User: How does this starting nanobody sit on its target, a carboxymuconolactone decarboxylase-like domain-containing protein from Pseudomonadota?

Nanobody: QVQLVESGGGLVQPGGSLRLSCVDSRSISPLYQRNWYRQAPGKERELVAALLKSGTANYADSVKGRFTISRDNAKNTVYLQMRDLKPEDTAVYYCNLYDPRRDYLPPWGQGTQVTVSS

Target: MEHNERMKRGFEVLKKMGRQDTMLNQKVLYPDVYDLSVGFLFGEIWTRPHLTLRERELITLAANIATARPNGTHSHYRSAKHIGITKEEIMEVIIHVGMYAGWPALAHAVLQYTEVLEEDAAKERSKKKTTRGSRKTK

Structure prediction before any mutation:
Amino acid sequence: MEHNERMKRGFEVLKKMGRQDTMLNQKVLYPDVYDLSVGFLFGEIWTRPHLTLRERELITLAANIATARPNGTHSHYRSAKHIGITKEEIMEVIIHVGMYAGWPALAHAVLQYTEVLEEDAAKERSKKKTTRGSRKTK
Amino acid sequence: QVQLVESGGGLVQPGGSLRLSCVDSRSISPLYQRNWYRQAPGKERELVAALLKSGTANYADSVKGRFTISRDNAKNTVYLQMRDLKPEDTAVYYCNLYDPRRDYLPPWGQGTQVTVSS
């Protein structure tokens, strides 16, 4: 696959996952990682047949939960929500994977998911405050 | 909560200079990168400059040597000094924070318009 075509496909997947803005930092800071992430991972691997975007996201969460990754899981909790995976479904993934990966992996995943939920709630409150403040001061 | 207010935009002639300011009303975790982005009409938003917690600055190729990002910790302010402005620099400029450990980016502010024209 040509570089430009796989980069285009990868960026479309990232837009569906709500990650288009956060990936901007990689382009300037880590351009080789950006090319591999957008082009190969999201452009070629995530667009392969036989698994849906939803199924690939659940599998990615399971792998991260099972290995108790200190970083990288927050973005996938957010993209899972963005593509329509519910909070209840995410909790079922955490529970199910924890039965095979061990209780500490389960506990770690709960803490990370709680951080995402709190951060997203704070983001929503900030949007409402900014909108109200703009109206009042104008 | 994080509140970021951009200012310092305006209309300038090609070759001119502007200094953009981004005031953060709160002291923020030293793990946050303080970044400047821009978006021209009909274009995707792009990262223009990134200031890492270490103080290291990185720039998009299109602005290297012309733009300088800096901070004043006492004023909780991040600056973007823009020199030798070109018509292609015309855009709304936004500052934002990025936490790479949590892949977290706060909501965008209103931004500040920079217009470079004769």

Reply: Its framework and CDR2 cover the target's helical stretch from D21 to L29. In CDR3, R102 forms salt bridges with target E115 and E119, D103 pairs with target R19, and Y104 rests against target R78 and E119. Numbering is sequential along each chain, not by an antibody scheme. All structures and binding changes here are computed predictions, not observations.

User: What do R102S, D103W and P107E do to the binder?

Reply: This variant ranks lower than the start. It gives up the side chains pairing with target E115, E119 and R19, and the proline touching target K123. Lost charge pairing is a plausible cause, but the new contacts cannot be placed reliably.

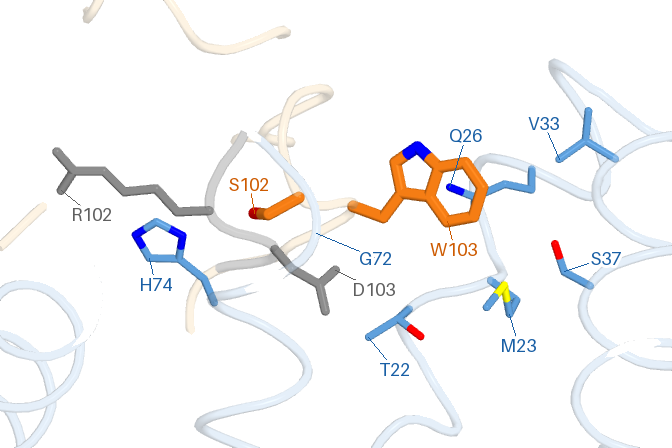
D103W and R102S near target T22 and H74, with old side chains gray, new ones orange and target residues blue. Throughout, dashed lines are the polar contacts of just the one model drawn; only those that persist from model to model count as bonds in the text.

User: What about T56I with N58F?

Reply: Computed binding goes up sharply, and this becomes the parent sequence. Binder position 56 has no lasting contact before or after, while F58 lies against target L29, as the asparagine did. A phenyl ring probably suits that leucine better than a polar amide, though neither mutation is tested alone.

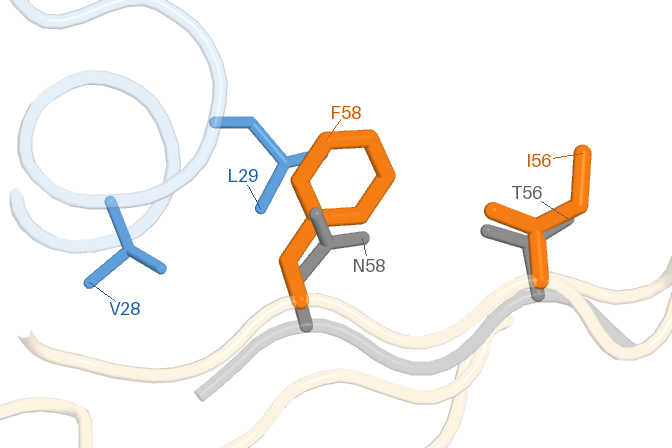
N58F and T56I with target V28 and L29.

User: And R102V with P107I?

Reply: The variant is predicted to bind far more weakly than the parent sequence. Its placement is uncertain, so isoleucine may or may not keep the contact with target K123. Valine cannot replace arginine's salt bridges to target E115 and E119, a likely cost.

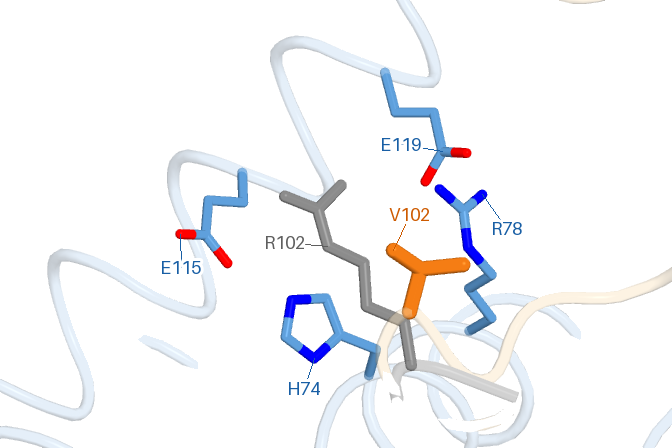
R102V with target H74, R78, E115 and E119.

User: How do L52D, F58L and L105S fare?

Reply: They come out far behind in the prediction. Previously F58 and, marginally, L52 met target L29, while L105 covered target D21 and T22. Smaller or more polar replacements may weaken that packing, but no dependable bound structure shows it.

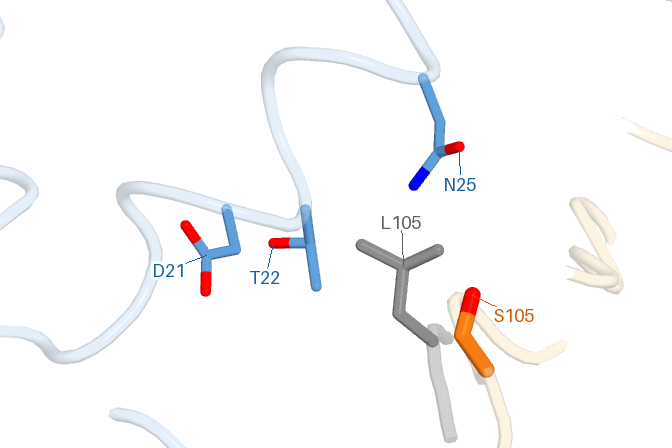
L105S with target D21, T22 and N25.

User: What happens with Y98R, R102L and L105M?

Reply: Computed binding drops steeply. R98 hydrogen-bonds to target N25 where tyrosine packed, and M105 keeps target D21 but loses T22. L102 makes no stable contact, so the vanished bridges to target E115 and E119 are the leading suspect.

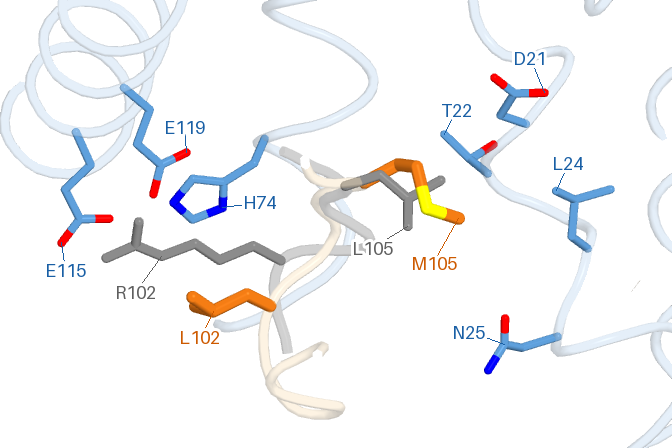
R102L and L105M with target D21, T22, E115 and E119.

User: Does Y104W with P107D change anything?

Reply: It ranks about level, so the parent sequence stays. W104 retains target R78 and E119 and reaches K123, while D107 adds a salt bridge to that lysine. These extra contacts bring no evident predicted gain.

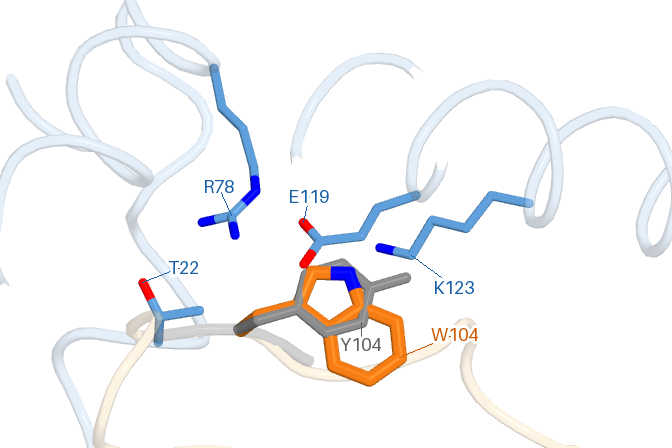
Y104W with target R78, E119 and K123.

User: What of Y98T, D103N and Y104Q?

Reply: Together they are predicted to diminish binding greatly. T98 only grazes target N25, N103 loses the salt bridge to target R19 and hydrogen bonds to T22 and R78, and Q104 lets go of target E119. Any of these losses could contribute.

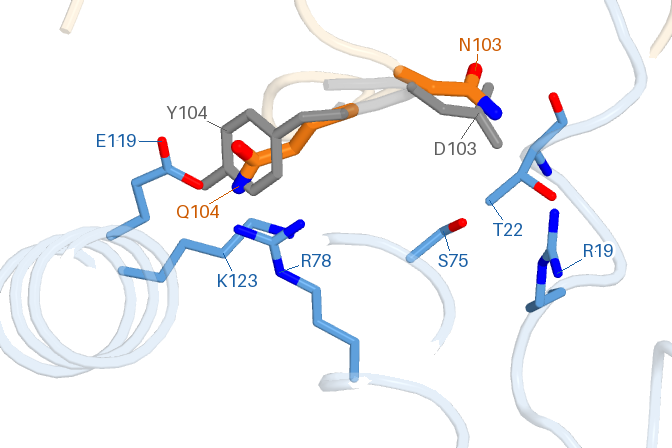
D103N and Y104Q with target R19, T22, R78 and E119.

User: And P30S, A50V and P106F?

Reply: This variant ranks higher and becomes the parent sequence. A50 hardly reached target L29, whereas V50 nestles against both V28 and L29, plausibly filling out a hydrophobic patch. Binder positions 30 and 106 make no persistent contact either way, but replacing their prolines could affect the loops, so valine cannot take sole credit.

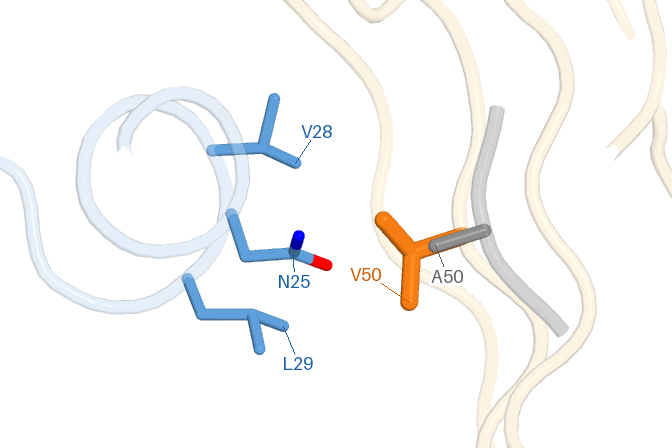
A50V with target N25, V28 and L29.

User: How about R102Q, D103Q and L105E?

Reply: The variant ranks far lower. Q102 hydrogen-bonds to target R78 and Q103 to target R19 and S75, but the salt bridges at both positions disappear. E105 still lies on target D21 and T22, putting acid beside acid. Neutral hydrogen bonds may be poor substitutes for charge pairs here.

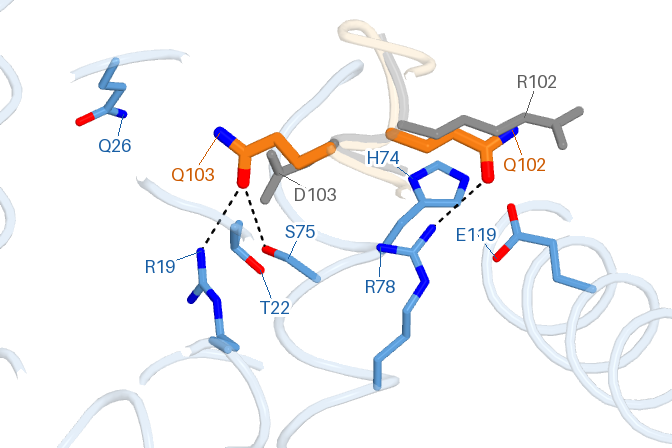
R102Q and D103Q with target R19, S75, R78 and E119.

User: What do Y98R and P107K do?

Reply: Computed binding is essentially unchanged, and neither is kept. R98 holds target N25 but not T22, and K107 loses target K123. Binder D103 also loses its bridge to target R19, while binder Y37 gains contacts with target D21 and N25. That bridge may be dispensable or compensated.

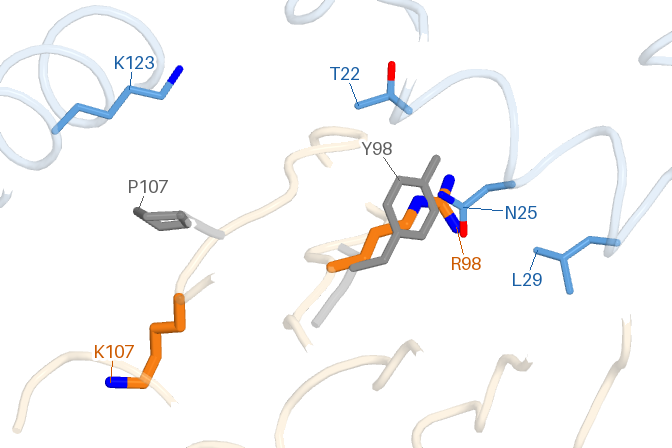
Y98R and P107K with target T22, N25 and K123.

User: And L52S, R102E and P107W?

Reply: They are predicted to bind much more weakly. S52 and W107 lose touch with target L29 and K123, respectively. E102 still meets target H74, but places a negative charge near E115 and E119, probably turning attraction into repulsion.

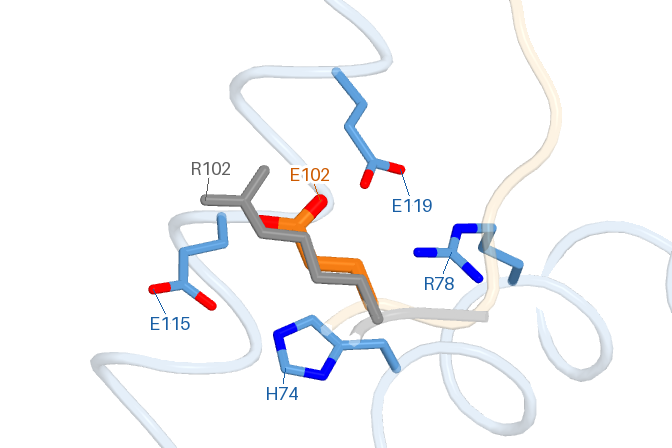
R102E with target H74, R78, E115 and E119.

User: Where does L52K with Y98F land?

Reply: It roughly ties in the prediction, leaving the parent sequence in place. K52 skims target L29 as leucine did, and F98 preserves the packing against target T22 and N25. The tyrosine hydroxyl seems unnecessary.

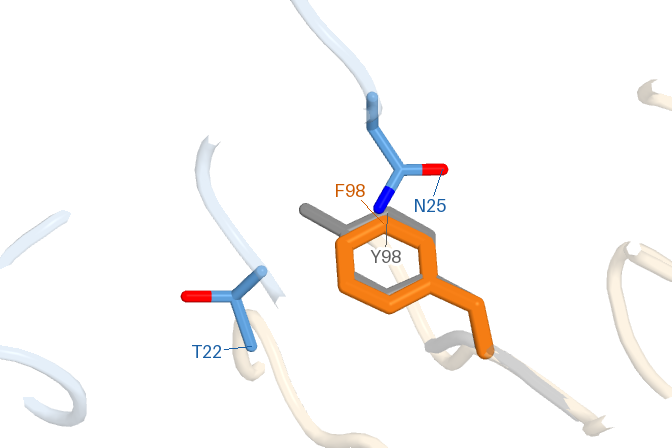
Y98F with target T22 and N25.

User: What about Y59F, Y98W and Y104F?

Reply: Computed binding goes down a long way. Binder position 59 still just brushes target V28, but W98 loses target T22 and F104 loses target K123. Binder D103 also drops its backbone hydrogen bond with target R78. Keeping these residues aromatic is apparently not enough.

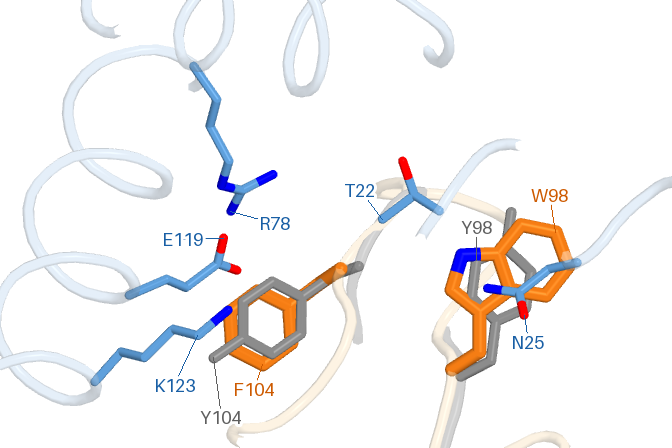
Y104F and Y98W with target T22, N25, R78 and K123.

User: And Y98F paired with R102Q?

Reply: The pair comes out behind in the prediction. F98 packs as before, and Q102 keeps target H74 and R78 but lacks the bridges to E115 and E119. Since Y98F was tolerated alongside L52K, the missing positive charge is the likelier cause.

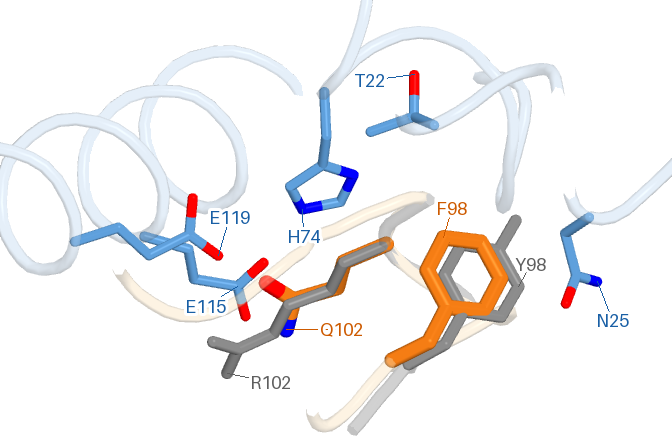
R102Q and Y98F with target N25, H74, E115 and E119.

User: What follows from L52W and D103H?

Reply: This variant ranks much lower. W52 makes fuller contact with target L29, but H103 loses target R19, T22 and S75, keeping only the backbone hydrogen bond with R78. The small, acidic aspartate seems better suited to that polar site.

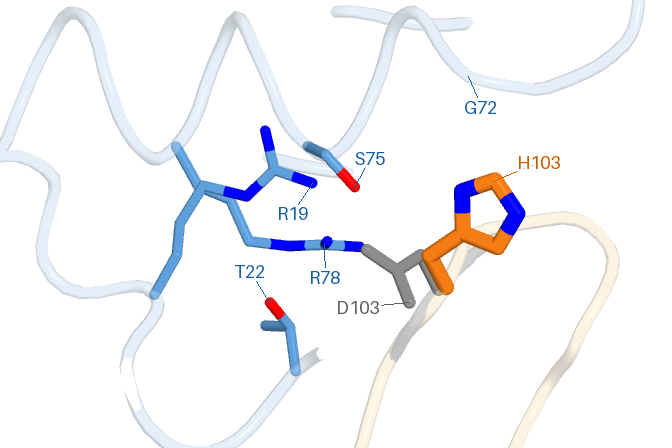
D103H with target R19, T22, S75 and R78.

User: How do L52E, Y104N and L105V compare?

Reply: They are predicted to diminish binding substantially. E52 stays at the fringe of target L29, and V105 keeps target D21 and T22. N104 hydrogen-bonds to target K123 but no longer packs against it or E119. Losing the ring's broad surface may matter, though that mutation is not isolated.

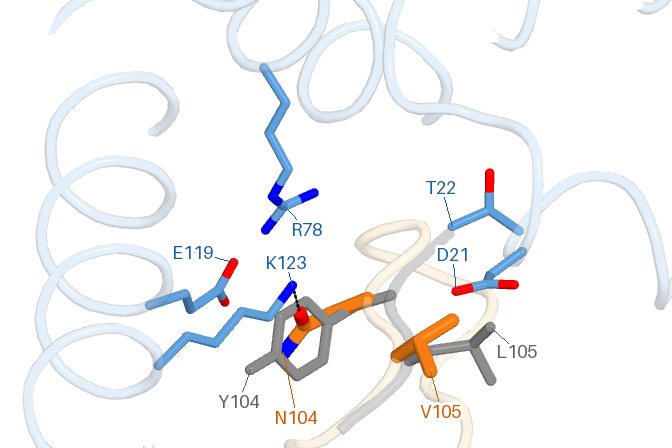
L105V and Y104N with target D21, T22, E119 and K123.

User: What about F58S, D103R and Y104L?

Reply: Computed binding goes down. S58 scarcely reaches target L29, R103 faces target R19 with a like charge instead of a salt bridge, and L104 loses target K123. The contacts do not explain why this drop is milder than with the D103H variant.

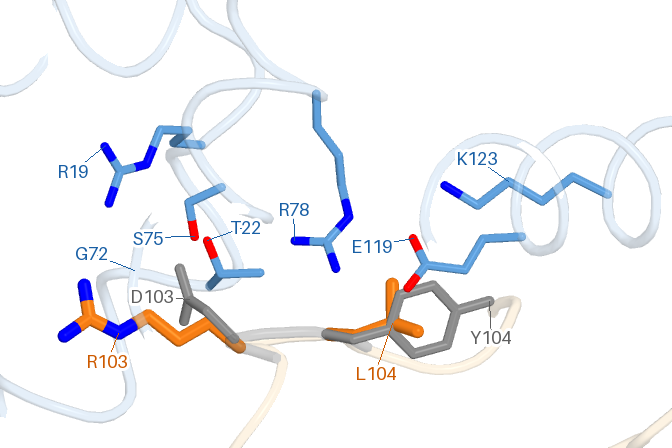
D103R and Y104L with target R19, R78, E119 and K123.

User: And L52F, R101T and R102H?

Reply: The variant falls far behind in the prediction. F52 gains packing on target L29, and binder position 101 remains peripheral. H102 touches target E115 and hydrogen-bonds to E119, but mostly neutral histidine forms neither salt bridge. Binder E44 and R45 also lose their bridges to target K15 and D21, which may add to the cost.

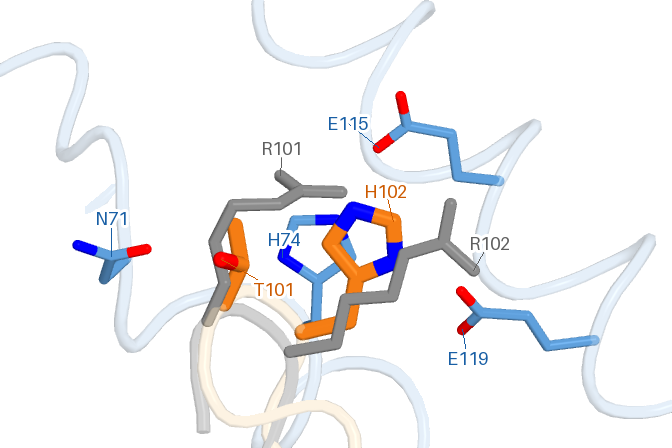
R102H and R101T with target N71, H74, E115 and E119.

User: Which design is best overall, and what does this target want?

Reply: The best carries P30S, A50V, T56I, N58F and P106F, and is predicted to bind far more tightly than the start, with a confidently modelled interface.

Its sequence: QVQLVESGGGLVQPGGSLRLSCVDSRSISSLYQRNWYRQAPGKERELVAVLLKSGIAFYADSVKGRFTISRDNAKNTVYLQMRDLKPEDTAVYYCNLYDPRRDYLFPWGQGTQVTVSS

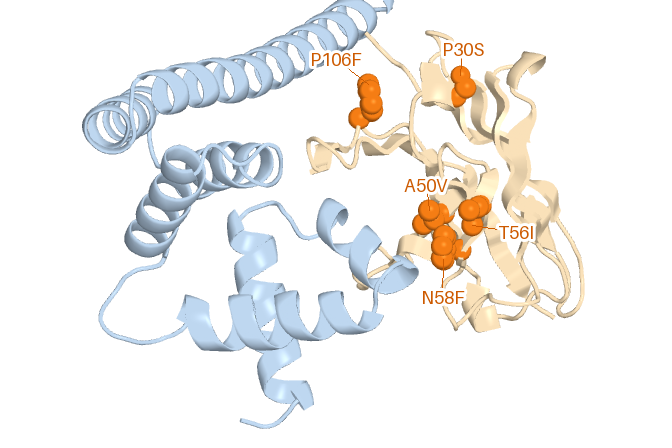
The final complex, target pale blue and binder pale orange, with side chains that differ from the start as orange spheres.

The predictions favor hydrophobic binder residues, V50 and F58, at the target's V28 and L29 patch. In CDR3 they favor arginine at 102, facing target E115 and E119, and aspartate at 103, among target R19, T22 and S75. Every variant replacing either ranks lower, though always with other mutations present.

They also favor tyrosine or tryptophan at binder position 104 and leucine at 105, while 98 tolerates phenylalanine or arginine in some combinations and 107 accepts either charge. Framework Y37, E44, R45, L47 and W108 supply further contacts but are never varied. The predictions argue against neutralizing or reversing the charges at 102 and 103, and against shrinking the packing residues at 58, 104 and 105.